Client: A lone tyrosine stands out at this site on the thioesterase from Erysipelothrix sp., a surface made of helices, loops and strand.

The target sequence is: MNKAPLHSEFSAKKTVTHKDLASVYGSGKADVFSTPAMISFMEGTCNDWFSQYLDEGYISVGAAIHIRHLRPTPEGMEVTCIAKYVGMEDNLHKFETRVYDETQLIGDGYQLRGVVHKQKFEHTTKEKLEHRDY

The starting minibinder, 68 residues long, is: DEVFQEVEITLKSAFYDGDPEDVAKNVADDFIEEYGDDAELKSMEYDEEENRVYLEYGNYRFRITFID

Consultant: Every structure and binding effect we discuss is a computed prediction, and none has been measured. Each candidate edits the current lead, the best binder so far.

Client: Does F to S at position 4 leave the binder's affinity intact?

Consultant: Yes, predicted affinity is about the same. This loop position trades an aromatic ring for a small hydroxyl group, but neither version has a reliable placement on the target. The starting design remains the current lead.

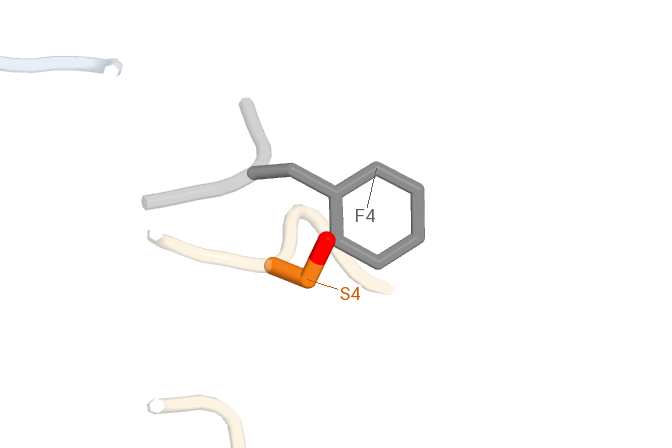
F to S at binder position 4, with the old side chain gray and the new one orange; target residues, blue in close-ups, are too distant to appear. Throughout, dashed lines are the polar contacts of just the one model drawn; the description keeps to bonds found in a majority of the models.

Client: If we swap in E to I at position 8, does the binder hold on any differently?

Consultant: Not really; the modelled hold is as before. Isoleucine generally suits a strand, and this is the binder's first, but the docking stays uncertain. E8 stays.

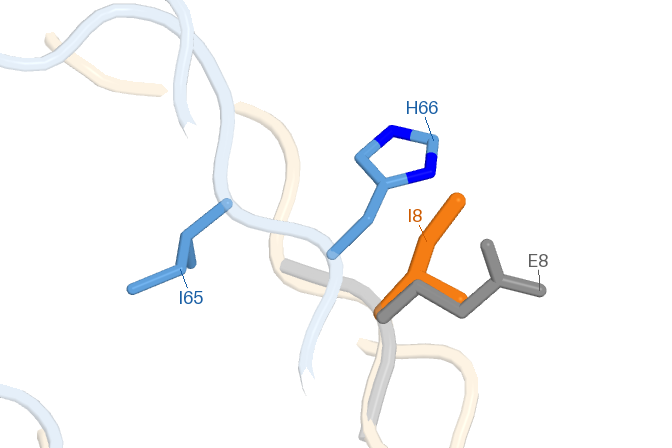
E to I at position 8, with target I65 and H66.

Client: Is the candidate with I to N at position 9 and Y to V at position 35 a stronger binder?

Consultant: No, it's predicted to be weaker, so both edits are dropped. The first strand loses a hydrophobic side chain and the first helix loses a ring. Without a trustworthy pose or separate tests, I can't blame either one.

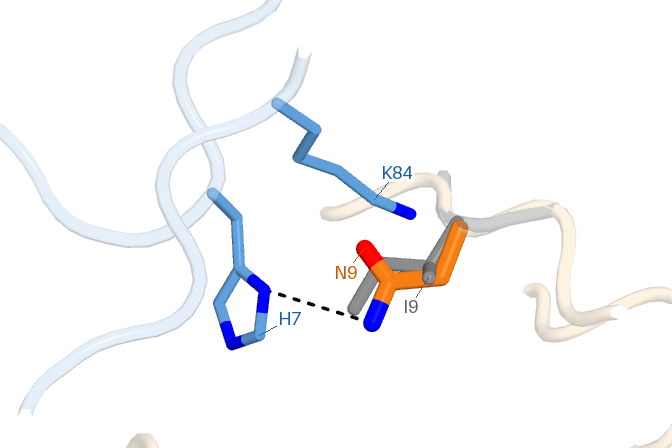
I to N at position 9, with the old binder laid onto the new pose and target H7 and K84 drawn.

Client: Would you keep I to M at position 9 or drop it?

Consultant: Either way; computed binding doesn't shift. Methionine keeps this strand position hydrophobic, which may be why it's tolerated, though the pose is still unresolved. I9 remains.

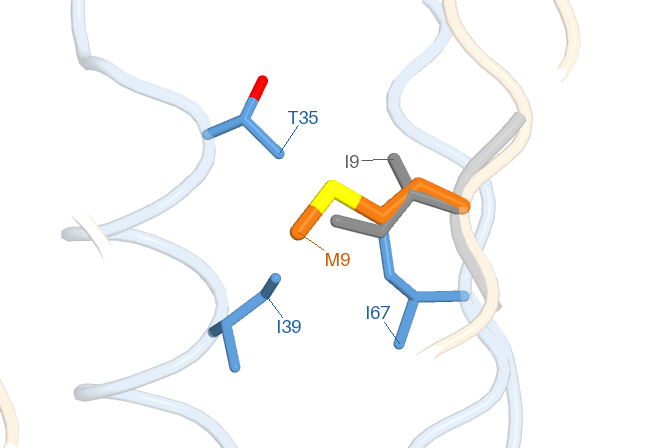
I to M at position 9, with target T35, I39 and I67.

Client: Should V to A at position 7 go into the affinity-maturation round?

Consultant: Optional; predicted binding seems unaffected. This shrinks a side chain on the first strand, with no dependable contacts to compare. The current lead keeps V7.

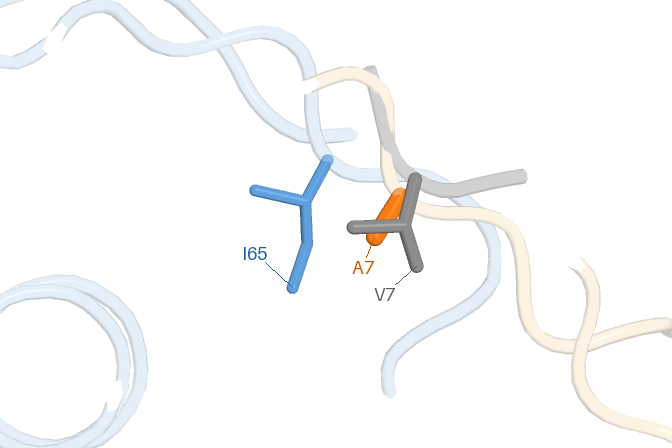
V to A at position 7, with target I65.

Client: Does K to L at position 12 leave affinity intact?

Consultant: Yes, it's expected to be intact. The strand loses a positive charge, yet the binder still finds no convincing position on the target. K12 is retained.

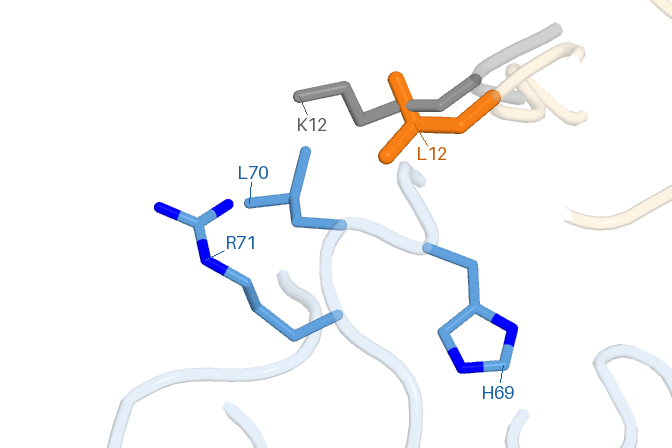
K to L at position 12, with target H69, L70 and R71.

Client: With V to N at position 27, does the binder grip any differently?

Consultant: Not really; the predicted grip is much the same. A polar amide replaces a hydrophobic group in the first helix, and the docking remains too doubtful to interpret. V27 stays.

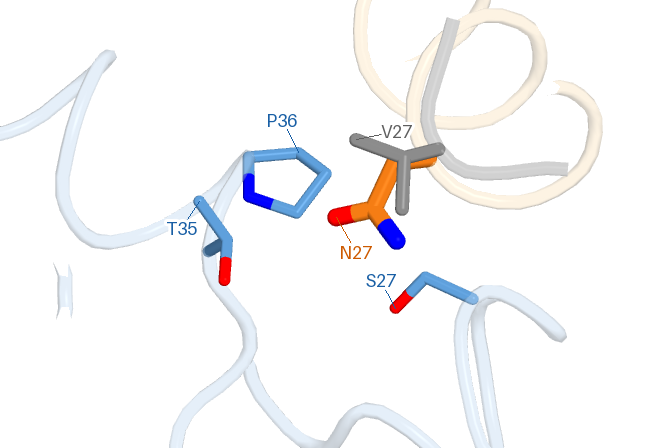
V to N at position 27, with target S27, T35 and P36.

Client: Do E to Y at position 6 and D to E at position 17 make a stronger binder?

Consultant: No, it's predicted to bind about as well. A pose does emerge: the binder's Y6, on the strand, forms backbone hydrogen bonds with target A63 and I65 and rests against A64, while its loop residue E17 meets target K29. Those contacts bring no clear advantage, and neither edit is carried forward.

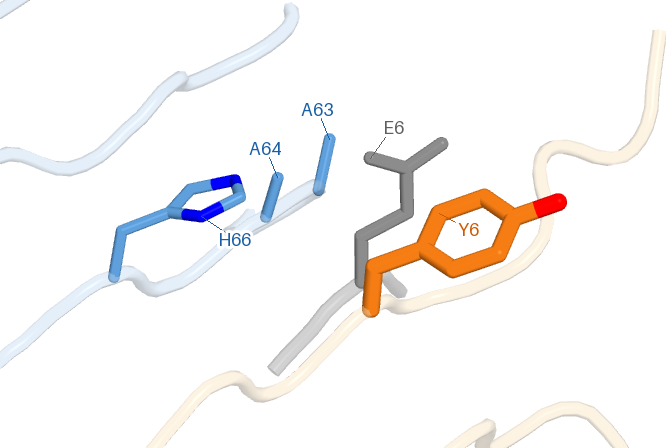
E to Y at position 6, with target A63, A64 and H66.

Client: Would you keep or drop F to W at position 31?

Consultant: Drop it; modelled binding suffers. The larger ring may fit poorly at this helix position, but that's a guess, since neither version docks reliably.

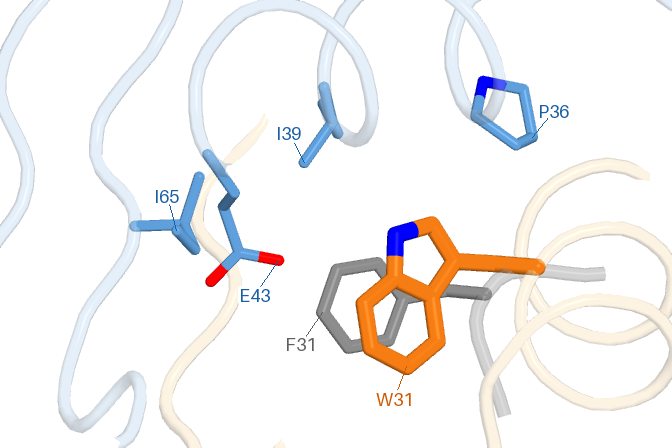
F to W at position 31, with target P36, I39, E43 and I65.

Client: Should Y to K at position 35 go into the maturation round?

Consultant: Yes; it seems to boost predicted binding greatly. With tyrosine on this helix there is no settled pose, whereas the binder's K35 forms a salt bridge with target E43. I infer that a long, positive side chain reaching that carboxylate helps anchor the helix, something the earlier valine could not offer. This candidate becomes the current lead.

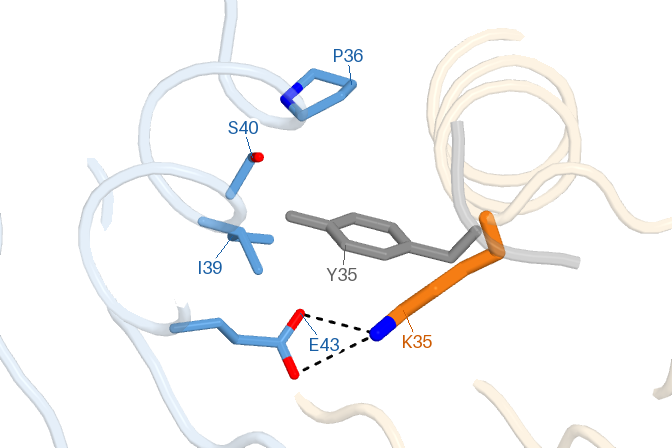
Y to K at position 35, with target P36, I39, S40 and E43.

Client: Does D to E at position 30 leave affinity intact?

Consultant: Predicted affinity actually increases. On the binder's helix, D30 touches target Y25, S27 and P36 and hydrogen-bonds to S27, including its backbone. E30 keeps just a hydrogen bond to S27 and the P36 contact. Hydrogen bonds from binder Y16 to target T35 and from binder E34 to target Y25 also disappear. Glutamate generally favors helices more than aspartate does, which may help, but the contacts don't explain the gain. E30 joins the current lead.

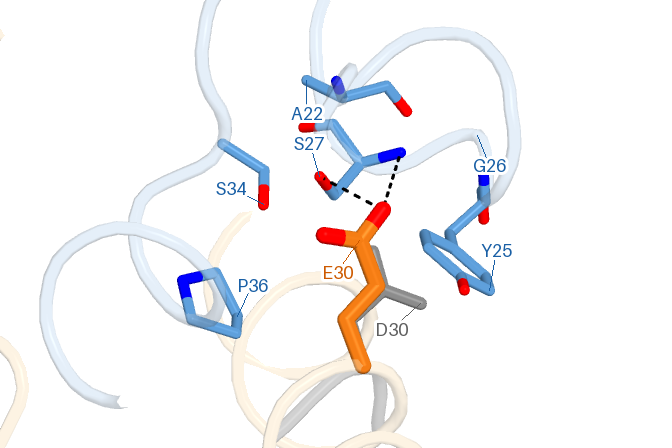
D to E at position 30, with target Y25, S27, S34 and P36 among the residues drawn.

Client: If we swap in F to T at position 15 and E to L at position 34, does the hold change?

Consultant: Yes, it's predicted to hold on better. In the binder's loop, F15 lies against target R71 and P72, while T15 meets H69, L70 and R71. On the helix, E34 touches target P36 and hydrogen-bonds to S40; L34 instead nestles against Y25 and P36, whose rings plausibly suit a nonpolar partner.

Elsewhere, binder K12 gains backbone pairing with target H69, binder E30 a hydrogen bond to target S34, and binder F31 a contact with target I65. Neither edit can take sole credit, and both enter the current lead.

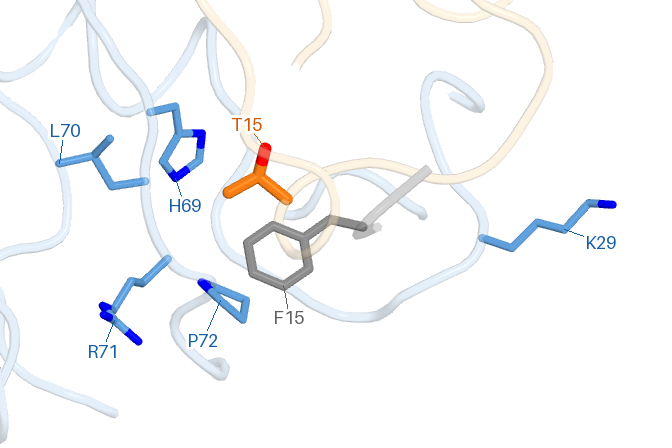
F to T at position 15, with target K29, H69, L70, R71 and P72.

Client: Does T to I at position 10 give a stronger binder?

Consultant: No, it's computed to bind about as well. Either residue pairs its backbone with target I67 and H69 and leans on R68, so the side chain probably matters little to that pairing. Binder Q5 loses its contacts with target G62 at no evident cost. T10 stays.

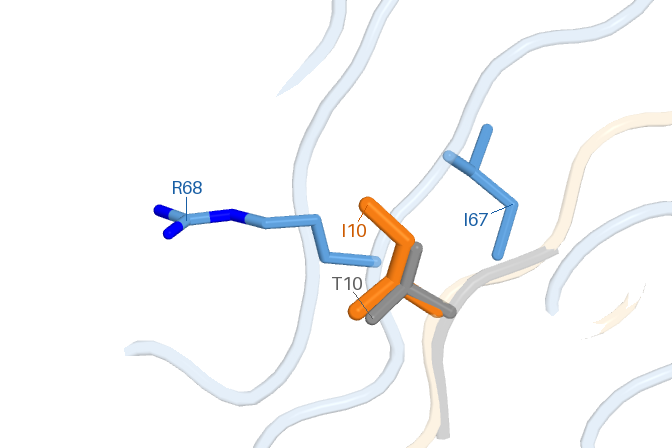
T to I at position 10, with target I67 and R68.

Client: Would you keep Q to L at position 5 combined with T to I at position 10?

Consultant: Either way; expected binding doesn't shift. On the binder's strand, Q5 hydrogen-bonds to the target's G62 backbone and touches G62 and A63, whereas L5 lies along A63, A64 and I65. Position 10 keeps its contacts, and binder E6 loses touch with target A64. The current lead is unchanged.

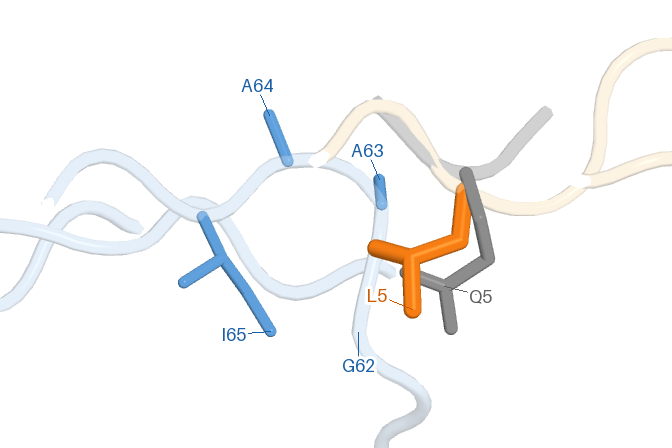
Q to L at position 5 in the paired candidate, with target G62, A63, A64 and I65.

Client: Should Q to L at position 5 go into maturation by itself?

Consultant: Optional; binding seems unaffected in the prediction. Leucine again exchanges the hydrogen bond to target G62 for contact with A63 through I65, and binder E6 again leaves target A64. The gains and losses may cancel. Q5 stays.

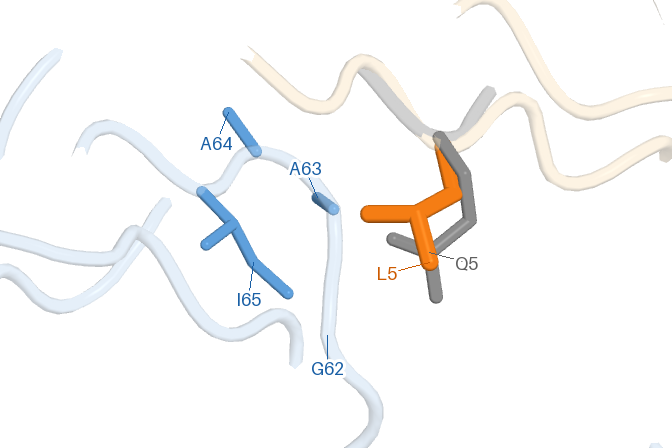
Q to L at position 5 alone, with target G62, A63, A64 and I65.

Client: Does E to Q at position 2 leave affinity intact?

Consultant: Yes, modelled affinity is intact. The binder's loop residue E2 forms a salt bridge with target K128, which neutral Q2 only grazes. Binder Q5 also loses its hydrogen bond to target G62, and binder E6 its contact with target A64. Perhaps a charge pair so near the chain's end contributes little. E2 remains.

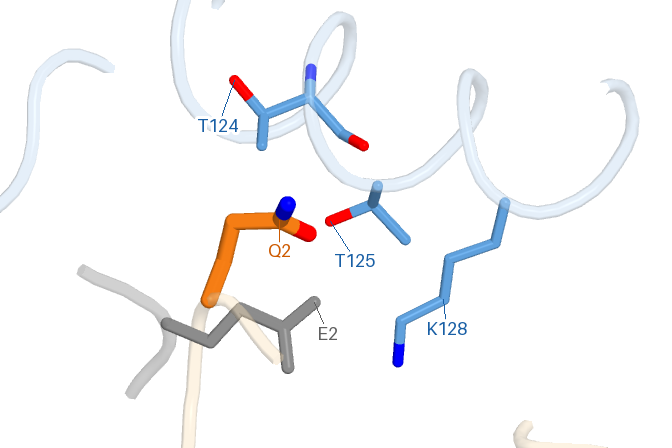
E to Q at position 2, with target T124, T125 and K128.

Client: Which design comes out best overall?

Consultant: The one combining F to T at position 15, D to E at position 30, E to L at position 34 and Y to K at position 35. Its predicted binding is far better than the starting design's, and its interface is modelled with confidence.

Its sequence is: DEVFQEVEITLKSATYDGDPEDVAKNVADEFIELKGDDAELKSMEYDEEENRVYLEYGNYRFRITFID

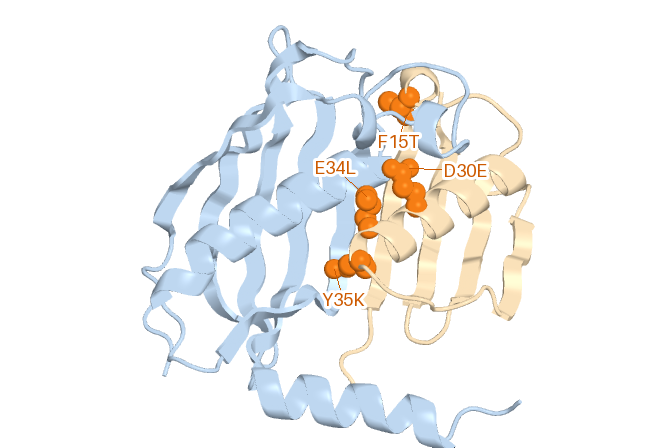
The whole final complex, with the target pale blue, the binder pale orange and the side chains that differ from the start as orange spheres.

Client: So what does this target want from a binder?

Consultant: The predictions favor a strand and a helix working together. Binder positions 6, 8, 10 and 12 pair through their backbones with target A63, I65, I67 and H69. Between them, hydrophobic I9 meets target T35, I39 and I67, and L11 also reaches T35. Just beyond, the binder's small T15 sits against target H69 through R71.

On the helix, they favor a positive side chain at position 35 facing target E43, the edit with the largest predicted gain. They also favor glutamate at 30, accepting hydrogen bonds from target S27 and S34, and phenylalanine at 31 against target I39 and I65. Leucine at 34 covers target Y25 and P36, though its benefit appears only alongside T15.

They argue against tryptophan at 31, and against asparagine at 9 combined with valine at 35. The edits at positions 2, 5 and 10 leave predicted binding about level, so those look like places with some freedom, provided the strand pairing and the helix contacts are preserved.